# A minibinder for a Tylenchomorpha kinase

The target is serine/threonine-protein kinase 1 from Tylenchomorpha.

Target sequence: MQRLKKMTIGSIVSSTSGGPLKQQPQAVTTDGDGDKEKSPYDSYFFERNYKLGPELGRGGFGVVYSGFRIADREPVAIKYVARRNVTDWAQLRGKRVPLEIALLEQCSDCPGVIQLLDWYERNDGFLIVMERPSPYCDLFDYITVRGALDEAITRFFFKQIVETAIACAGRSVVHRDIKDENVIIDMKTGQLKLIDFGSGAFLKNDDYTDFEGGWRWMGN

Starting binder: MDDDDDDDDEDELIRKELFEESLFAFRYFSKKLGINEDSLKELFKDVIKENGVDWDLEEFFDEL

The predicted pose of the binder on its target:
């Protein structure tokens, strides 16, 4: 059995831009389908809770969209990850999920980490719903526009990045791809938030079979 | 039992991973932000100490 990492890089095709879950032909007909026992993580519930908006960006990880939580209009970001692009898995609340979801959940009380709000499973992949500070700016764009930052701002940002890395490590999580493209700024507060744990890992005890990290589980 | 021994093994693994990640971040942001390296070293020392991380900072800065 092979878990492949073959990233068919050129296969990022949004030809079905119809978004995550719309298998329109059989979709939400409720003629008794409403009685089916759906997991609360079934993508059926995504449409009831969130409104999908414009694309914010894409890459080898998948696609990120803007959106809103319907109940309170809270801004969210929604990351779609195709199942074929998932390299590492974990167990979370009795469900097998991409490792990055479990890492985000483990760090959910870290102010320097983007907050995981919800996640949903589709047949072809996963939707990851996260906070979206409004207004925000990613650190790459901030530096690009302003050029060299003054020392006070640089020290303020650097301190937060290091503190966040320490906080994650205290929860046995390492990000492994900390760079300005993976840091956003909450422009109202100046709080930096680390995003994209797709390269991250749980820090495991090297005990033989005494794993607590969910990603060990994925080998089965 | 003195739990310090078991905690030390896990702490050592955590410390090593945090060290490697911090070294990469330090190199990346010192170059990217174009700031005085000595100023960043002092800030890094303060942050590490404030957060209870006990590193051999001499070794860390030798890796830079």
């Amino acid at each position: 059995m092979q878990r492949l990492k073959k990233m068919t890089i050129g296969s990022i095709v949004s030809s079905t831009s119809g978004g995550p879950l719309k298998q329109q032909p059989q979709a939400v007909t409720t003629d008794g389908d409403g009685d089916k026992e759906k997991s609360p993580y079934d993508s059926y519930f995504f449409e009831r809770n969130y409104k999908l908006g414009p694309e914010l960006g894409r890459g080898g990880f998948g696609v990120v969209y803007s959106g809103f939580r319907i109940a309170d209009r809270e801004p969210v970001a929604i990351k779609y990850v195709a199942r074929r692009n998932v390299t590492d898995w974990a167990q979370l609340r009795g469900k097998r999920v991409p490792l990055e979801i479990a890492l985000l959940e483990q760090c959910s009380d870290c102010p320097g980490v983007i907050q995981l709000l919800d996640w949903y499973e589709r047949n072809d992949g996963f939707l990851i719903v996260m906070e979206r500070p409004s207004p925000y700016c990613d650190l790459f764009d901030y530096i690009t526009v302003r050029g060299a930052l003054d020392e006070a701002i640089t020290r303020f940002f650097f301190k937060q990045i290091v503190e966040t890395a320490i906080a994650c490590a205290g929860r046995s999580v390492v990000h492994r791809d900390i760079k300005d493209e993976n840091v956003i700024i909450d422009m109202k507060t100046g709080q930096l938030k680390l995003i994209d744990f797709g390269s991250g890992a749980f820090l495991k005890n090297d005990d033989y079979t005494d794993f607590e990290g969910g990603w060990r589980w994925m080998g089965n | 039992m003195d739990d310090d021994d078991d905690d030390d093994d896990e702490d050592e693994l955590i410390r090593k991973e945090l060290f490697e990640e911090s070294l990469f971040a330090f190199r990346y942001f010192s170059k990217k932000l174009g700031i005085n390296e000595d100023s960043l070293k002092e800030l890094f020392k303060d942050v590490i100490k404030e957060n209870g991380v006990d590193w051999d900072l001499e070794e860390f800065f030798d890796e830079l």

Every structure and binding outcome described here is computed rather than measured.

## Helix 2 and the loop before it

The first step makes the mutation N51I in binder helix 2, where asparagine rests against target I166. The predicted effect is negative, and the starting design remains the parent sequence. Isoleucine adds contacts with target V162 and E163, but binder I35 and S39 lose theirs with target E151. These distant losses may outweigh the local gain.

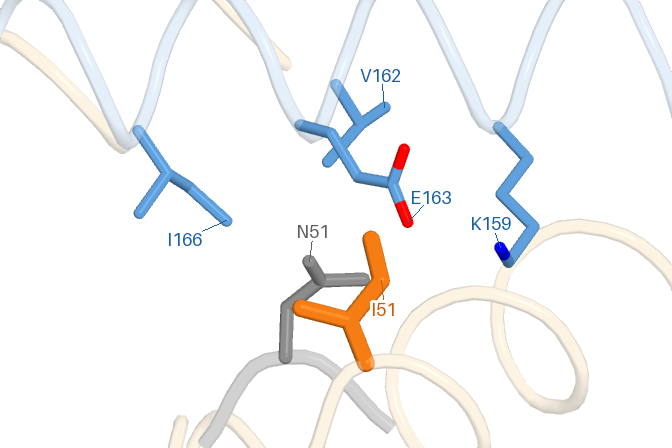
N51I near target V162, E163 and I166, with the old side chain in gray (overlaid on the new pose), the new one in orange and target residues in blue. Here and below, any dashes link polar atoms that lie close in one sampled model; the text counts only contacts that most of the models share.

L43P replaces a helix 2 leucine lying against target R155, F158 and K159. It is predicted to improve binding greatly and enters the parent sequence. Proline touches R155 and K159 but not F158. Elsewhere, binder F29 reaches target I178, and binder E50 loses its salt bridge to K159. These contacts hardly explain the gain. Proline usually disturbs helices, so it may reshape this one favorably.

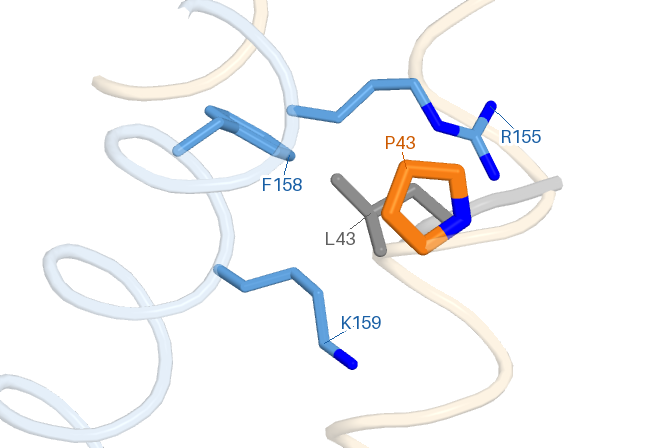
L43P beside target R155, F158 and K159.

In the loop between the helices, I35M alters a residue touching target E151 and T154. The variant is inferior by the score and is dropped. Methionine has the same partners, leaving the cause unclear, though its greater flexibility may be a cost.

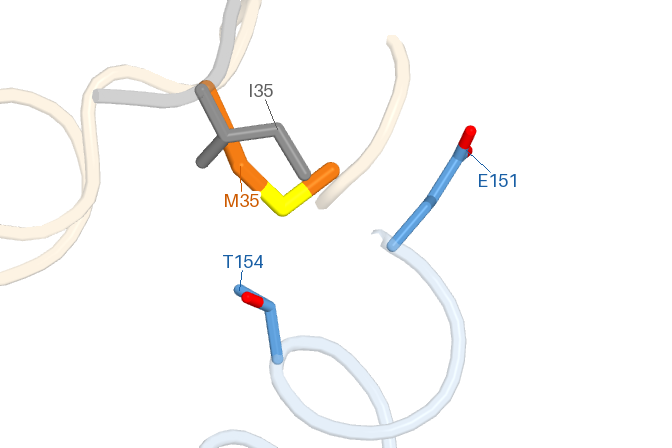
I35M with target E151 and T154.

## Polar contacts on both helices

The next step pairs D9E with Y28S in helix 1. Binder D9 grazes target N205, while Y28 lies against target K179 and D180 and hydrogen-bonds to the latter. The pair is predicted to impair binding severely. E9 finds no stable partner, and S28 only brushes target I178 and K179. Serine is probably too short to replace tyrosine, although the two mutations cannot be judged separately.

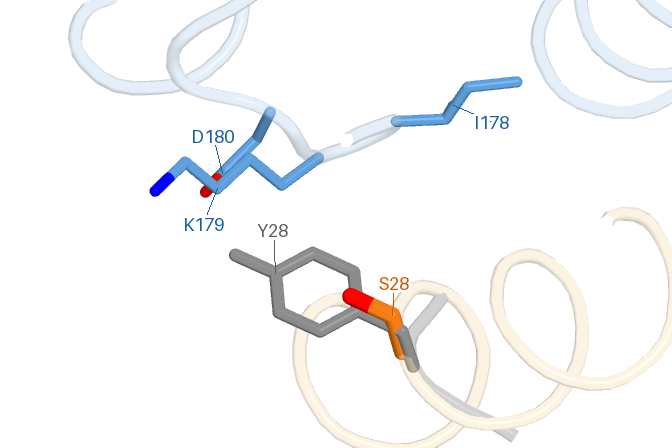
Y28S near target I178, K179 and D180.

D9Y and E17Q follow, changing the light contact with target N205 and a glutamate that forms a salt bridge with target R176 and touches L203. Their predicted effect is strongly negative. Y9 settles against N205 and Q17 retains L203, but the salt bridge disappears. The lost charge is a plausible cause, though Y9 may contribute.

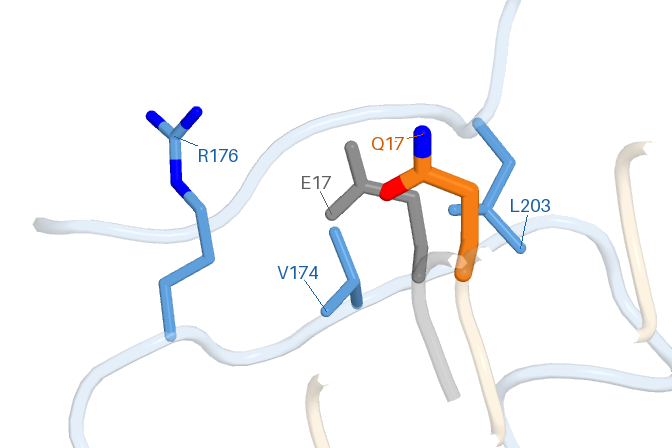
E17Q with target V174, R176 and L203.

N51Y returns to the asparagine beside target I166. This mutation is predicted to diminish binding. Tyrosine meets target E163 and I166, and the binder shifts. Since isoleucine also fares poorly, this end of helix 2 may prefer a small polar side chain.

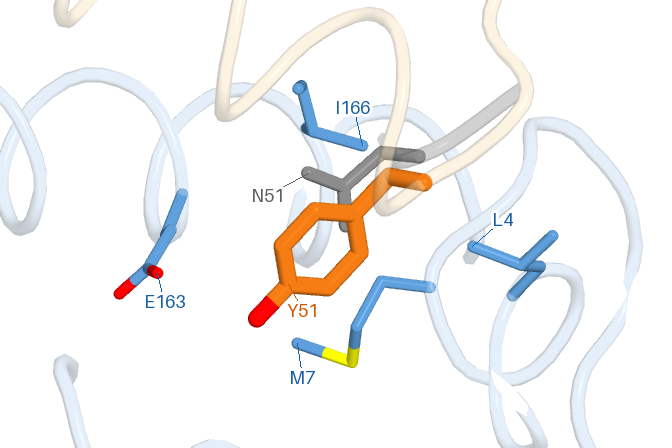
N51Y among target L4, M7, E163 and I166.

E17G and E21N change two binder glutamates. E17 pairs with target R176, while E21 hydrogen-bonds to the backbone of target H175 and R176 and touches I178. By the score, the result is far inferior to the parent sequence. Glycine forms no salt bridge, and N21, lying against target A165 and I178, keeps only the H175 hydrogen bond. The binder moves, and its F29 leaves target I178, K179 and D180 for T154 and F157. Together, the glutamates probably hold helix 1 against this target loop.

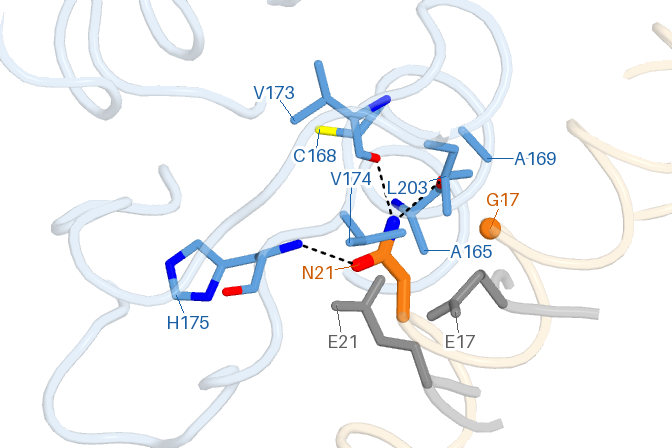
E17G and E21N near target A165, V174, H175 and L203.

## The aromatic residues and their neighbors

Y28F removes the hydroxyl from the ring beside target D180, while L33S shortens a leucine touching target I143, L149 and T154. The combination is predicted to impair binding. In a shifted pose, F28 contacts target L139, I143 and D180 without the hydrogen bond, S33 loses I143, and binder F29 again leaves the target loop. Either the missing bond or the smaller nonpolar surface could be responsible.

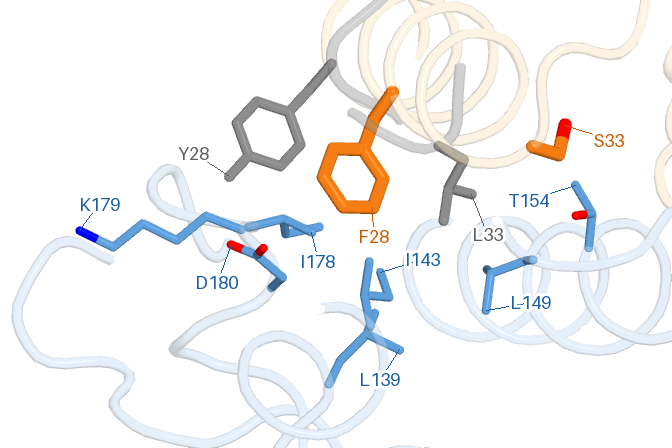
Y28F and L33S with target L139, I143, L149, T154 and D180.

F44Y adds a hydroxyl to the helix 2 ring that sits on target F158 and V162. The predicted effect is sharply negative. Tyrosine keeps both partners, and only the contact between binder I35 and target E151 is lost, which explains little. Placing a polar group in this oily patch may cost hydration without supplying a hydrogen bond in return.

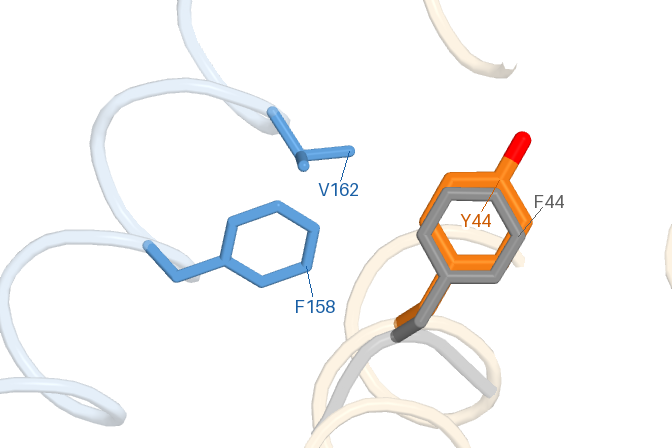
F44Y against target F158 and V162.

F44M changes the same phenylalanine, accompanied by V47L at a valine touching target K159, V162 and E163. This variant is far inferior by the score. Its placement on the target is too uncertain to assign contacts, so disrupted helix 2 packing is only a conjecture.

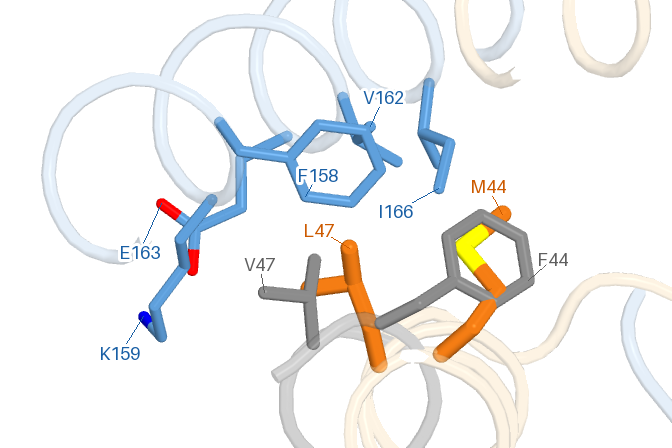
F44M and V47L near target F158, K159, V162 and E163.

Y28W enlarges the ring beside target K179 and D180, and S39H replaces a serine with a backbone hydrogen bond to target R155. Together they are predicted to diminish binding greatly. Tryptophan keeps both neighbors but loses the hydrogen bond to D180, while histidine bonds to target E151 instead of R155. The binder shifts and its F29 leaves the target loop, suggesting that the added bulk fits poorly at one or both sites.

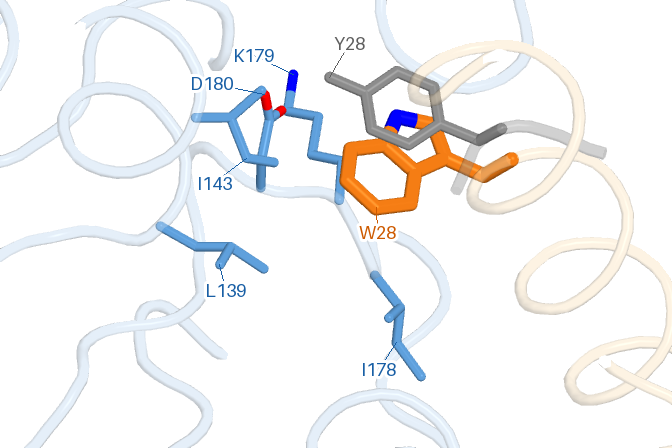
Y28W among target L139, I143, K179 and D180.

## Aliphatic contacts and the charges around them

L18K puts a charge in helix 1 where leucine nestles against target A165, I166 and A169. It is predicted to impair binding severely. Lysine keeps A169 and reaches target L203, while the binder moves and loses contacts as far away as target L149. The nonpolar patch probably cannot accommodate a buried charge.

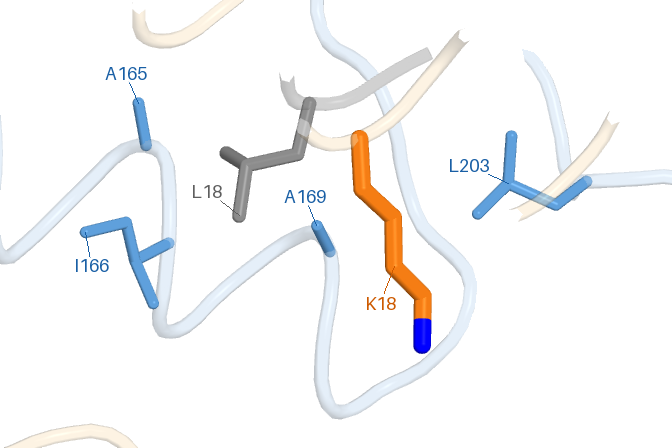
L18K with target A165, I166, A169 and L203.

Another step combines I35M, beside target E151 and T154, with V47L, beside target K159, V162 and E163. The predicted effect is strongly negative. L47 keeps its partners, but M35 loses E151 in a shifted pose, and binder L33 and P43 part from target L149 and K159, respectively. I35M alone is less harmful, which suggests that leucine adds a steric penalty in this setting.

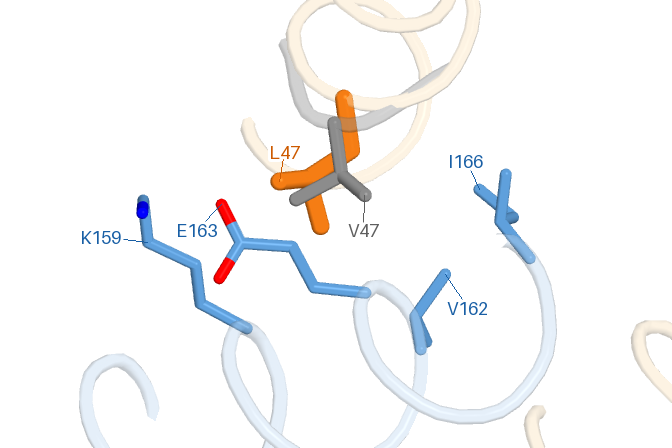
V47L near target K159, V162, E163 and I166.

E17R reverses the charge of the glutamate paired with target R176. The variant is far inferior by the score. Arginine still touches target L203, but the salt bridge is gone and repulsion from R176 may replace it. This single mutation supports what the glutamine and glycine variants suggest: negative charge matters here.

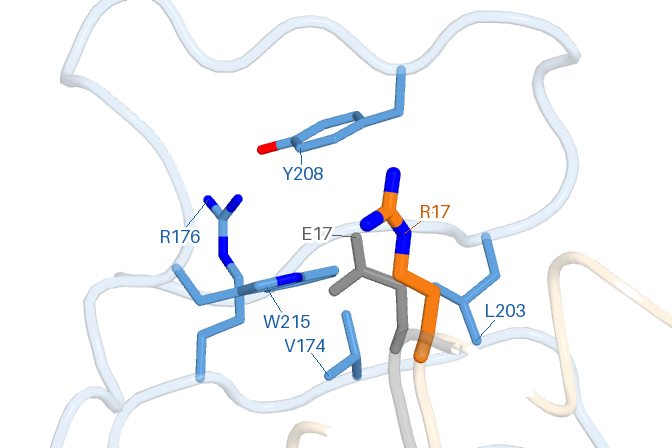
E17R beside target V174, R176 and L203.

A25I and K32R are made in helix 1 of the parent sequence, which still carries only L43P. Binder A25 scarcely reaches target F158, and K32 forms a salt bridge with target D180. The pair is predicted to boost binding, and both mutations are kept. I25 fits against target I161 and I178. R32 preserves the salt bridge, leans on target F140 and I143, and hydrogen-bonds to T144 and the F140 backbone. Binder I35 loses target E151. Fuller nonpolar packing and arginine's wider hydrogen bonding may both help, but their shares are unknown.

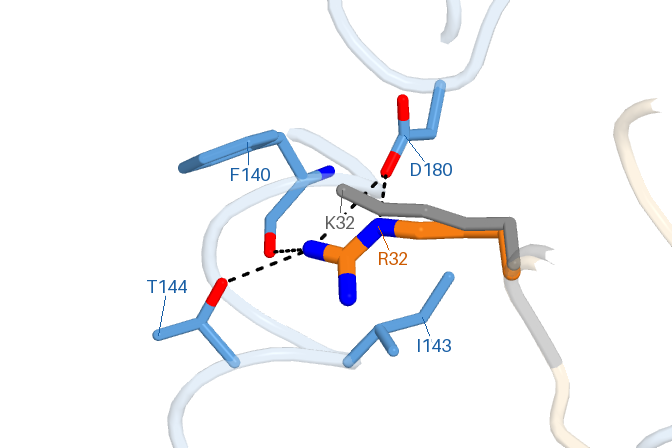
K32R with target F140, I143, T144 and D180.

## The interface as a whole

The best design carries A25I, K32R and L43P, and is far superior to the start by the score.

Final binder: MDDDDDDDDEDELIRKELFEESLFIFRYFSKRLGINEDSLKEPFKDVIKENGVDWDLEEFFDEL

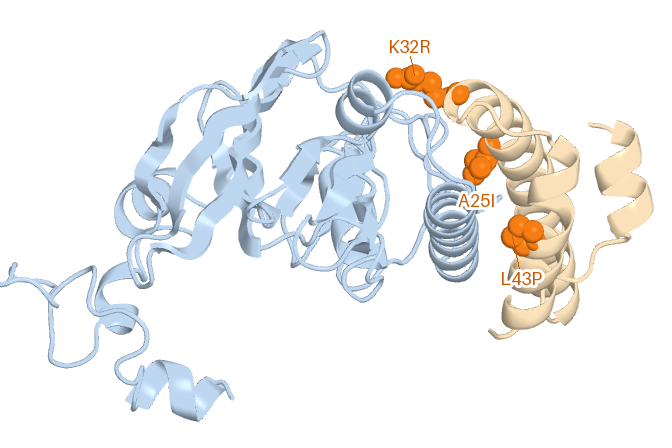
The final complex, with the target in pale blue, the binder in pale orange and side chains that differ from the start as orange spheres.

The predictions favor a nonpolar core flanked by specific polar contacts. On binder helix 1, the polar contacts call for glutamate at 17 facing target R176, glutamate at 21 for the backbone of target H175 and R176, and tyrosine at 28 for target D180. Isoleucine at 25 and arginine at 32 are favored as a pair. The evidence for positions 21 and 28 also comes only from paired mutations.

In the core, the models favor binder L18 against target A165, I166 and A169, and binder F44 against target F158 and V162, with binder F29, L33, I35 and V47 completing the packing. Helix 2 does best with proline at 43 and asparagine at 51.

The predictions argue against removing or reversing the charge at binder position 17, placing a charge at 18 or a hydroxyl at 44, and introducing methionine at 35 or larger hydrophobic residues at 51. Added contact alone does not ensure better predicted binding, especially when it displaces the binder from contacts it already makes.